The target was small ribosomal subunit protein bS6 from Chloroflexota, possibly just one domain of it: MREYELTFIVSPSGEEDQLQATIERVSRLVAGVEGEVTDVQPWGRRRLAYPIRHQRDGYFVTLRLRCRAQATAEIERALGLTEEVLRHLLVRWEAA

The starting binder was a nanobody (VHH): EVQLVESGGGLVQAGGSLRLSCVASGITVERSLLAWYRQPPGNERDWVATIFRSIKSYADSVKGRFTVSRDNAKNTLYLQMNSLEPEDTATYYCWDLASDIWGQGTLVTVSS

The predicted pose of the binder on its target:
């Protein structure tokens, strides 16, 4: 089991509770590959350096998760198919 | 309409403890993603802790000293702060992610 940081940007397009629902969906995705979300750090609504899918801003969230290294490719592939996620970045977490 | 009201701040000596409360209306704390932030004097607002379902998350600077919790019957979010340091001096805010609503804040001052 390794620890990772997953940062993703959720579309701000108008629906109440979409951000929380998206975090719940991503958490279930991680659980589906026998991973575990151990921390949630919301950054709030932030402006993008450039528009993504015609959105000028988005909700940024960082999760810390624990999973087997071989599960990371499946997590990233599934996130790429999640329409409300504008962008994601998954990196291995290393204690300082 | 979502409303969050913090309380429990005050003056405390270094090494001391304090428990903050955030009473919510318009949401249920059991189902909500809620967070504590703090704003030190003259500085930006910093993330402190998050609670979401069974997940509790903490900034590195407060791990092992602060505990976030909730009481579903009272619809209240708590922050238990132990081993307080002068660097913990700030106005503490609770925040509901879904509504993007902040409380008014409660001031915590830690004297050396």

The site spanned a target loop (Glu16, Asp17), a helix (Leu19 to Arg28) and strand residues (Val37 to Gly44, Tyr59). The nanobody's CDR1 met target Gln20, while CDR2 and CDR3 touched both helix and strands. Framework Tyr37 and Trp47 met target Pro42 and Gln41, respectively. Numbering is sequential along each chain, with no antibody scheme applied.

Nothing was measured: all structures and binding outcomes were computed. A script chose the swaps, making each variant from the current lead.

## Thr50Ser + Leu97Gly

Thr50 in CDR2 hydrogen-bonded to the target's Val40 backbone and touched its Pro42. Leu97 in CDR3 lay against target Leu19, Gln20, Ile23 and Pro42. Swapping both gave a stronger predicted binder, which became the current lead. Ser50 kept threonine's contacts, while Gly97 only grazed target Leu19. Losing bulk may have relieved crowding, though the two effects were not separated here.

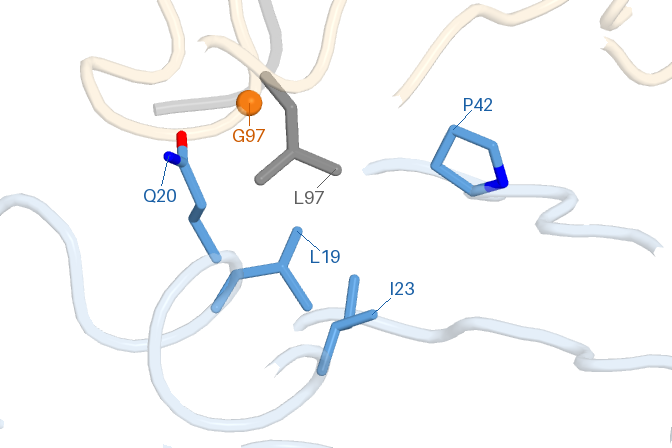
Leu97Gly beside target Leu19, Gln20, Ile23 and Pro42, with the old side chain gray, the new one orange and the target blue. Dashes in these pictures mark polar contacts in a single prediction; the discussion ignores those that don't recur across predictions.

## Ser32Pro + Ala98Gly

Ser32 in CDR1 brushed target Gln20, and Ala98 in CDR3 rested on target Asp17 and Gln20. With these swaps, predicted binding improved, and both were carried forward. Pro32 settled against target Gln20, and Gly98's backbone hydrogen-bonded to target Asp17 and Gln20, although binder Arg31 and Leu33 lost their bonds to that glutamine. Proline may have stiffened CDR1, or glycine may have let CDR3 approach more closely.

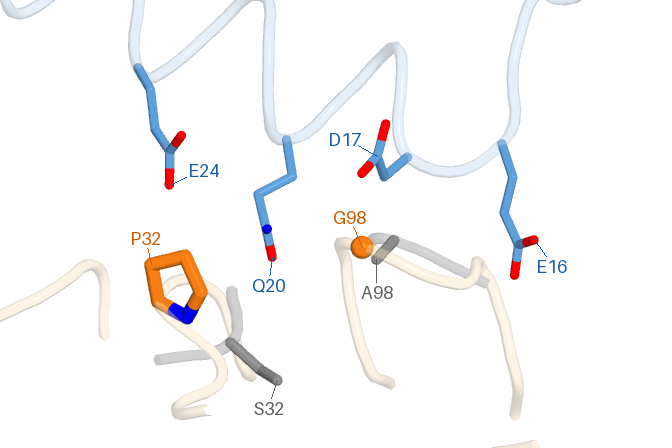
Ser32Pro + Ala98Gly near target Glu16, Asp17, Gln20 and Glu24.

## Asp100Asn

Asp100 in CDR3 leaned on target Tyr59 and hydrogen-bonded to it. Against the current lead, the variant's modelled binding was far better, and it took over. Asn100 kept the hydrogen bond and added contact with target Glu16. The neutral amide probably avoided repulsion from that acidic loop.

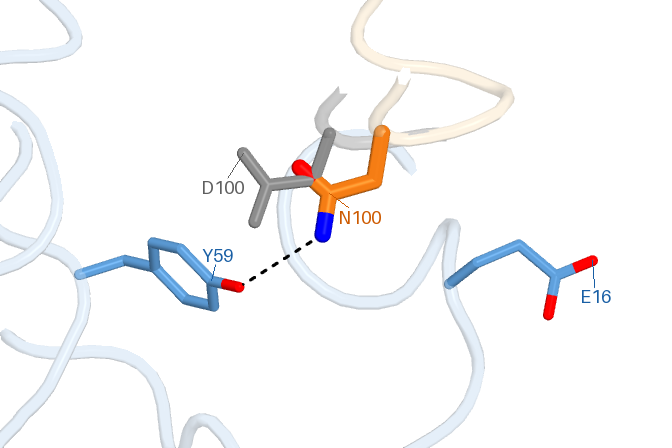
Asp100Asn with target Glu16 and Tyr59.

## Ser57Ala

Ser57 in CDR2 hydrogen-bonded to the target's Asp39 and Val40 backbone. Alanine seemed to hurt predicted binding badly and was dropped. It merely touched target Asp39, suggesting that the hydroxyl had anchored CDR2 to the strand.

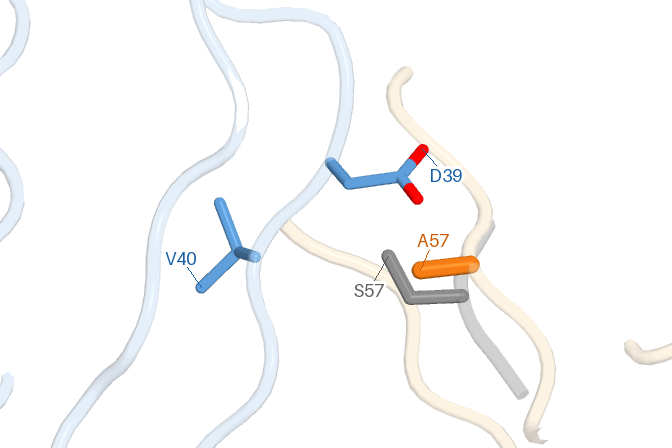
Ser57Ala with target Asp39 and Val40.

## Ser50Thr + Asn100Asp

Ser50 bonded to the target's Val40 backbone and touched its Pro42, while Asn100 met target Glu16 and Tyr59. Restoring the original residues left a far weaker predicted binder, so the lead stayed. Thr50 kept its hydrogen bond, and Asp100 lost contact with target Glu16. The returning charge could explain the decline, leaving threonine's share unknown.

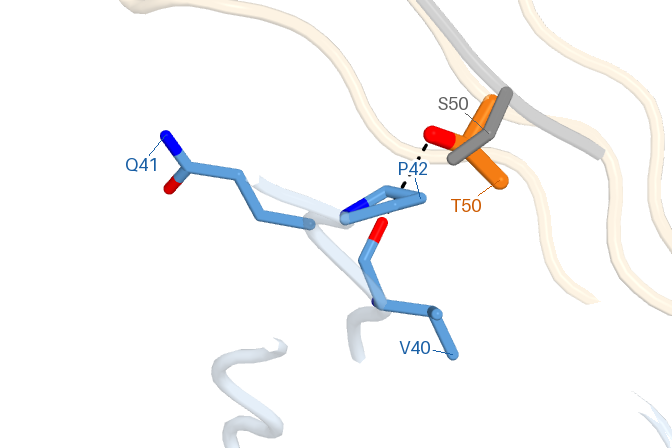
Ser50Thr beside target Val40, Gln41 and Pro42.

## Ser99Arg

Ser99 in CDR3 only skimmed target Glu16. With arginine there, predicted binding held about level, and the swap was not kept. Arg99 made equally little contact and formed no salt bridge, so a nearby opposite charge apparently was not enough.

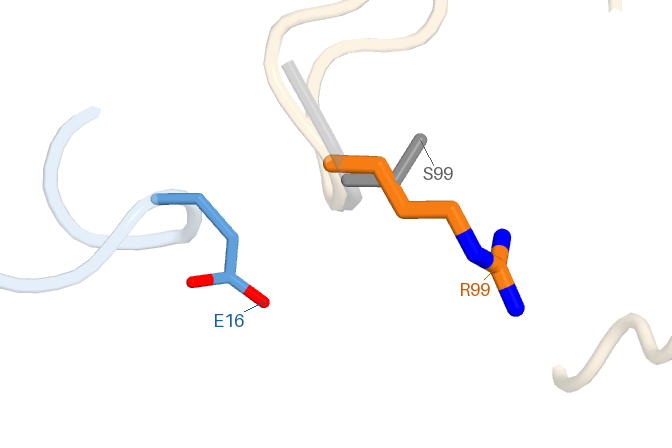
Ser99Arg near target Glu16.

## Gly97Leu

Gly97 lightly touched target Glu16, Asp17 and Gln20. The leucine variant was modelled to bind far worse than the current lead and was discarded. Leu97 did rest against target Leu19 and Pro42, but its bulk may have disturbed CDR3's fit. This single swap supported glycine's part in the earlier gain.

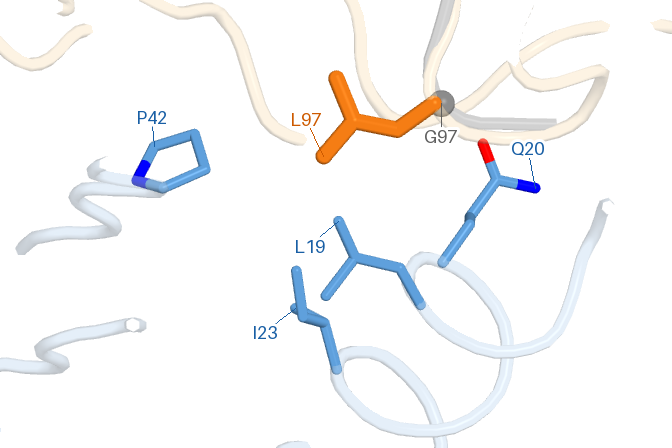
Gly97Leu among target Leu19, Gln20, Ile23 and Pro42.

## Arg53Tyr + Gly97Asp

Arg53 in CDR2 formed a salt bridge with target Glu24, though near the like-charged target Arg28. Gly97 grazed the target's acidic loop. The pair appeared very damaging to predicted binding and was not retained. No reliable pose emerged. Losing the salt bridge or adding an acid near that loop could each have contributed.

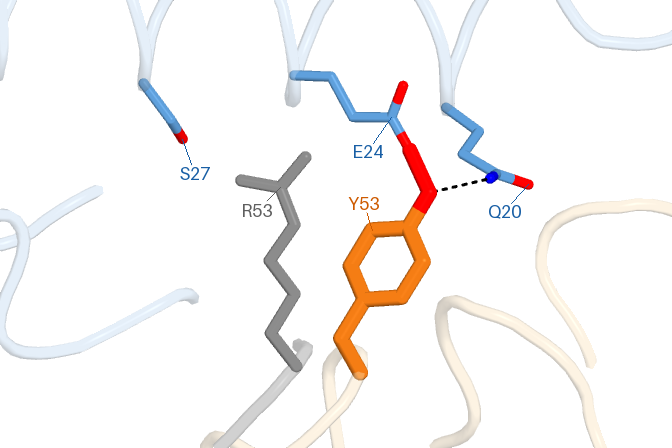
Arg53Tyr near target Gln20, Glu24 and Ser27.

## Pro32Ile + Ile55Val

Pro32 sat against target Gln20, and Ile55 in CDR2 against target Val37 and Asp39. These swaps gave a weaker predicted binder, and the lead stood. Ile32 touched target Gln20 and Glu24 and made a backbone hydrogen bond to the former. The shorter Val55 traded target Val37 for Thr38. Lost proline rigidity or poorer hydrophobic reach may have been responsible.

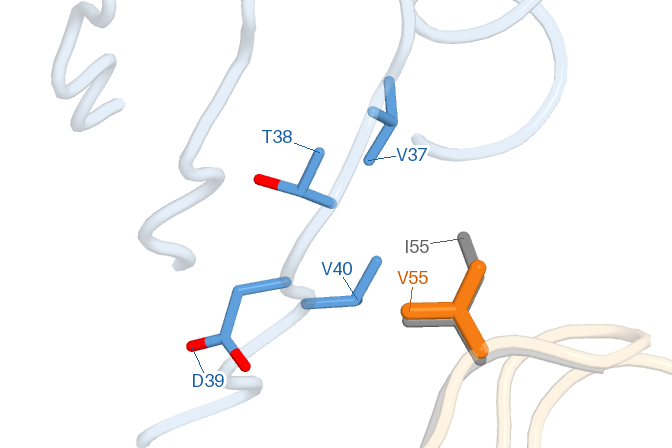
Ile55Val along target Val37, Thr38, Asp39 and Val40.

## Pro32Lys + Gly98Asn

Pro32 rested on target Gln20, to which Gly98's backbone hydrogen-bonded. After both swaps, predicted binding worsened sharply, and neither was kept. Lys32 formed a salt bridge with target Asp17, and Asn98 bonded to the target's Gln20 backbone. However, binder Leu33, Trp47 and Phe52 each lost a contact, so the new polar pairs may have come at the expense of the wider fit.

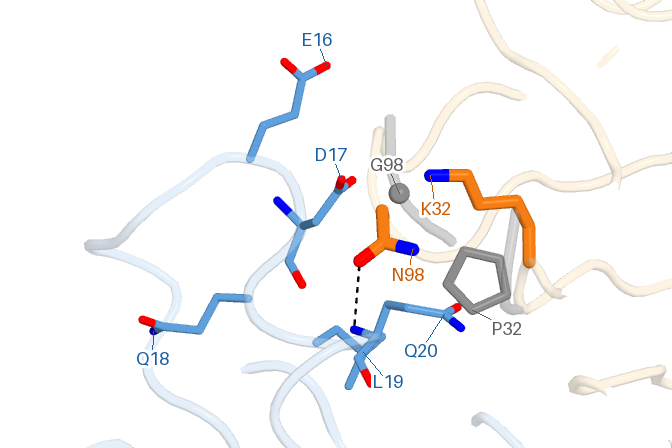
Pro32Lys + Gly98Asn near target Glu16 to Gln20, with the old binder laid onto the new pose.

## Ser57Val + Gly98Asn

Ser57 hydrogen-bonded to target Asp39 and Val40, and Gly98 to target Gln20. Compared with the current lead, this variant's computed binding was far worse, and it was set aside. It could not be placed with confidence. Valine lacks serine's hydroxyl, a plausible cause, but Asn98 may also have interfered.

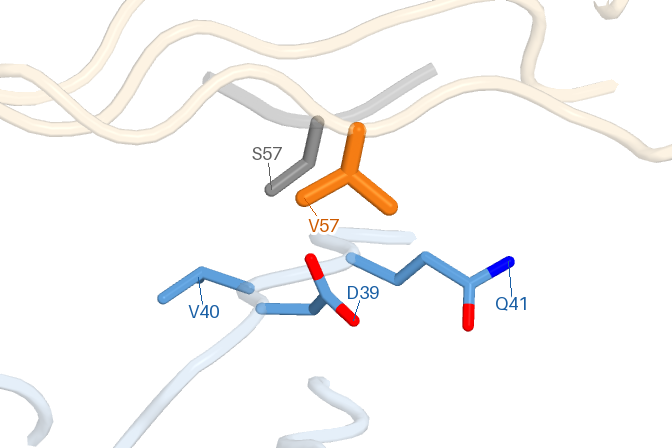
Ser57Val beside target Asp39, Val40 and Gln41.

## Arg53Asn + Gly97Tyr

Arg53 paired with target Glu24, while Gly97 made only glancing contacts. The combination looked very harmful to predicted binding and was dropped. The pose shifted, leaving Asn53 without a consistent partner. Tyr97 reached target Leu19, Pro42, Gly44 and Tyr59 and bonded to the target's Phe60 backbone. Accommodating the ring may have displaced the binder, though the lost salt bridge could also have mattered.

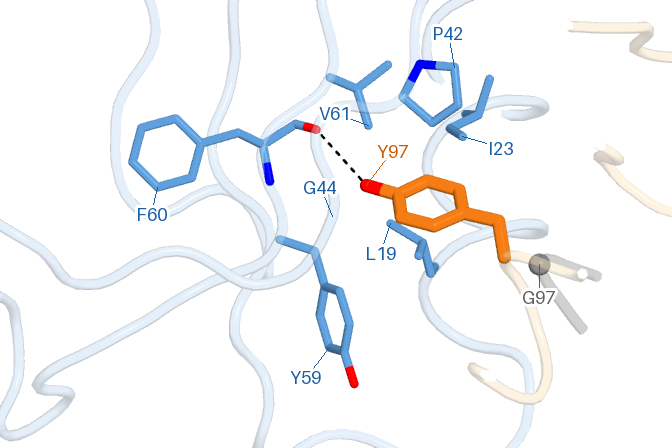
Gly97Tyr among target Leu19, Pro42, Gly44, Tyr59 and Phe60, with the old binder laid onto the new pose.

## Phe52Val + Ser99Gly

Phe52 in CDR2 covered target Ile23, Glu24, Ser27 and Val40, whereas Ser99 hardly reached target Glu16. Swapping both left a far weaker predicted binder, which was not pursued. Its pose was uncertain. Valine was probably too small to span helix and strand, although this pair alone could not establish that.

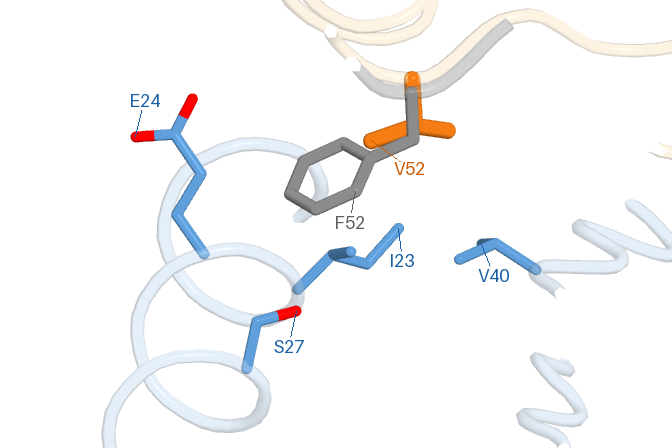
Phe52Val with target Ile23, Glu24, Ser27 and Val40.

## Ser99Gly

Ser99's only contact was a faint one with target Glu16. With glycine alone, predicted binding was about unchanged, and the lead stayed. Gly99 still grazed that glutamate, though binder Asn100 lost touch with it. This tolerance pointed to Phe52Val as the main cause of the preceding loss.

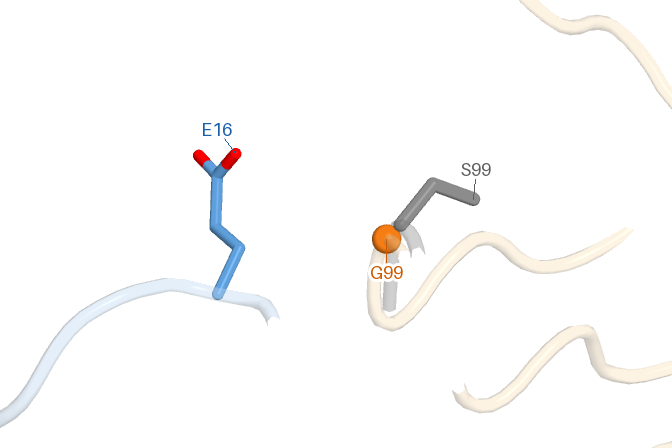
Ser99Gly near target Glu16.

## Ser50Met + Gly98Tyr

Ser50 bonded to the target's Val40 backbone, and Gly98's backbone to target Gln20. This variant's modelled binding fell far below the current lead's, and it was discarded. No dependable pose was found. Both swaps added bulk at close contacts, and methionine also removed a hydroxyl, so either may have spoiled the fit.

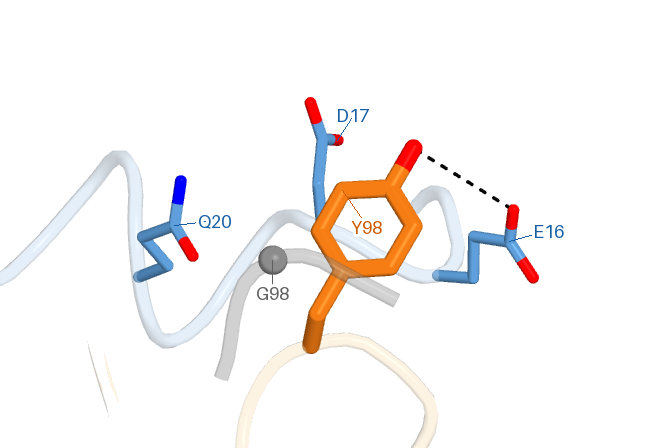
Gly98Tyr near target Glu16, Asp17 and Gln20.

## Leu33Met + Phe52Leu

Leu33 in CDR1 touched target Gln20 and had regained its backbone bond to it. Phe52 bridged the target's helix and strand. The swaps seemed to cost a great deal of predicted binding and were not kept. Met33 added contacts with target Ile23 and Pro42, while Leu52 retained target Glu24 and Val40 but lost Ile23 and Ser27. That again suggested a need for the broad ring, though methionine's effect was not isolated.

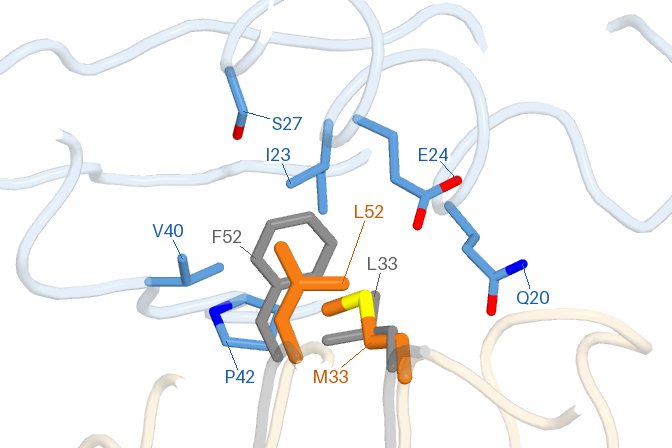
Leu33Met + Phe52Leu with target Gln20, Ile23, Glu24, Ser27, Val40 and Pro42.

## Pro32Ile + Ser57Arg

Pro32 lay on target Gln20, and Ser57 bonded to target Asp39 and Val40. Replacing them gave a far weaker predicted binder, so the lead remained. The model found no convincing pose. Arginine could in principle pair with target Asp39 but may have been too long for the space, and Ile32 may have added to the loss.

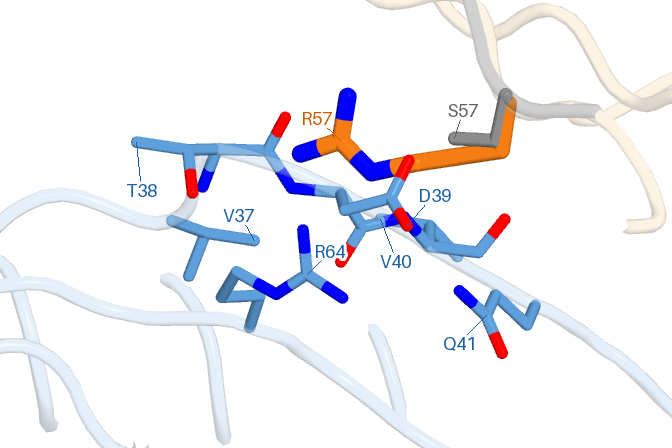
Ser57Arg near target Asp39, Val40 and Arg64, with the variant laid onto the earlier design's pose.

## Ser57Asp

Ser57's hydroxyl served both target Asp39 and the target's Val40 backbone. With aspartate, predicted binding worsened greatly, and the swap was dropped. The pose was unresolved. A carboxylate would probably repel target Asp39 and could not donate hydrogen bonds as serine did.

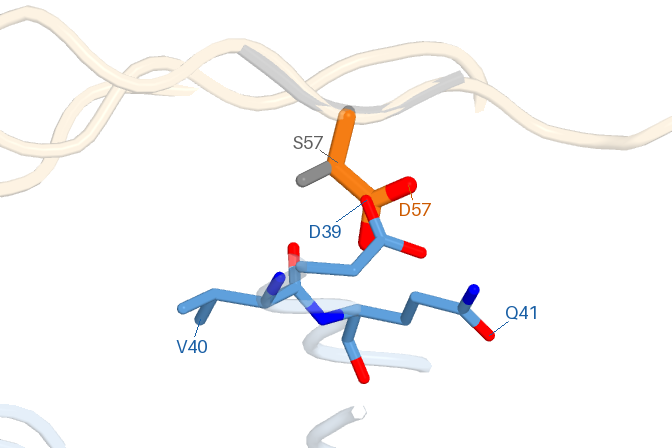
Ser57Asp beside target Asp39, Val40 and Gln41, with the variant laid onto the earlier design's pose.

## Ser57Gly

Ser57 held two hydrogen bonds to the target strand, at Asp39 and Val40. The glycine variant was computed to bind worse than the current lead and was not adopted. Gly57 only brushed those residues, again implicating the missing hydroxyl. The contacts did not explain why glycine cost less than alanine.

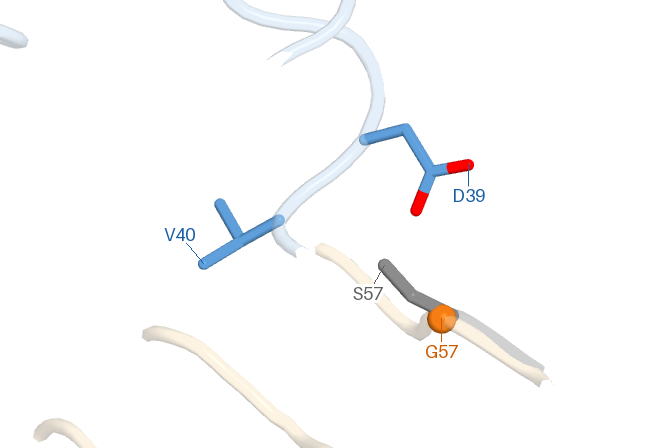
Ser57Gly with target Asp39 and Val40.

## The best design and what the target wants

The best design carried Ser32Pro + Thr50Ser + Leu97Gly + Ala98Gly + Asp100Asn. It had a confidently modelled interface and was predicted to bind far better than the start.

Its sequence was: EVQLVESGGGLVQAGGSLRLSCVASGITVERPLLAWYRQPPGNERDWVASIFRSIKSYADSVKGRFTVSRDNAKNTLYLQMNSLEPEDTATYYCWDGGSNIWGQGTLVTVSS

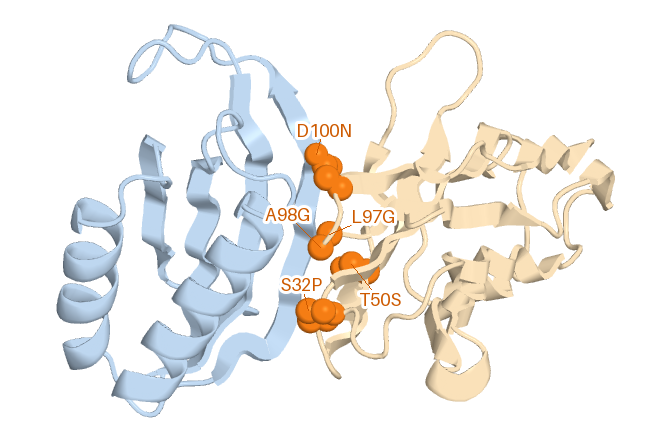
The whole final complex, with the target pale blue, the binder pale orange and side chains that differ from the start as orange spheres.

Along the target strand, the predictions favored a small hydroxyl at binder position 57, where every replacement fared worse. Binder Ser50 and Tyr37 also hydrogen-bonded to that strand's backbone, though serine's advantage over threonine at 50 was never isolated. Between helix and strand, the predictions favored a broad aromatic ring at binder position 52.

In CDR3, they favored glycine at 97 and neutral asparagine at 100, which could bond to target Tyr59 without bringing an acid near target Glu16. Binder position 99 tolerated both arginine and glycine. Binder Pro32, Leu33 and Gly98 around target Gln20, Arg53 opposite target Glu24, and Ile55 on target Val37 all looked worth keeping, but were changed only in pairs.

The predictions argued against acids at binder positions 57 and 100, a smaller side chain at 52, and bulk at 97 and probably 98, even where that bulk made new contacts.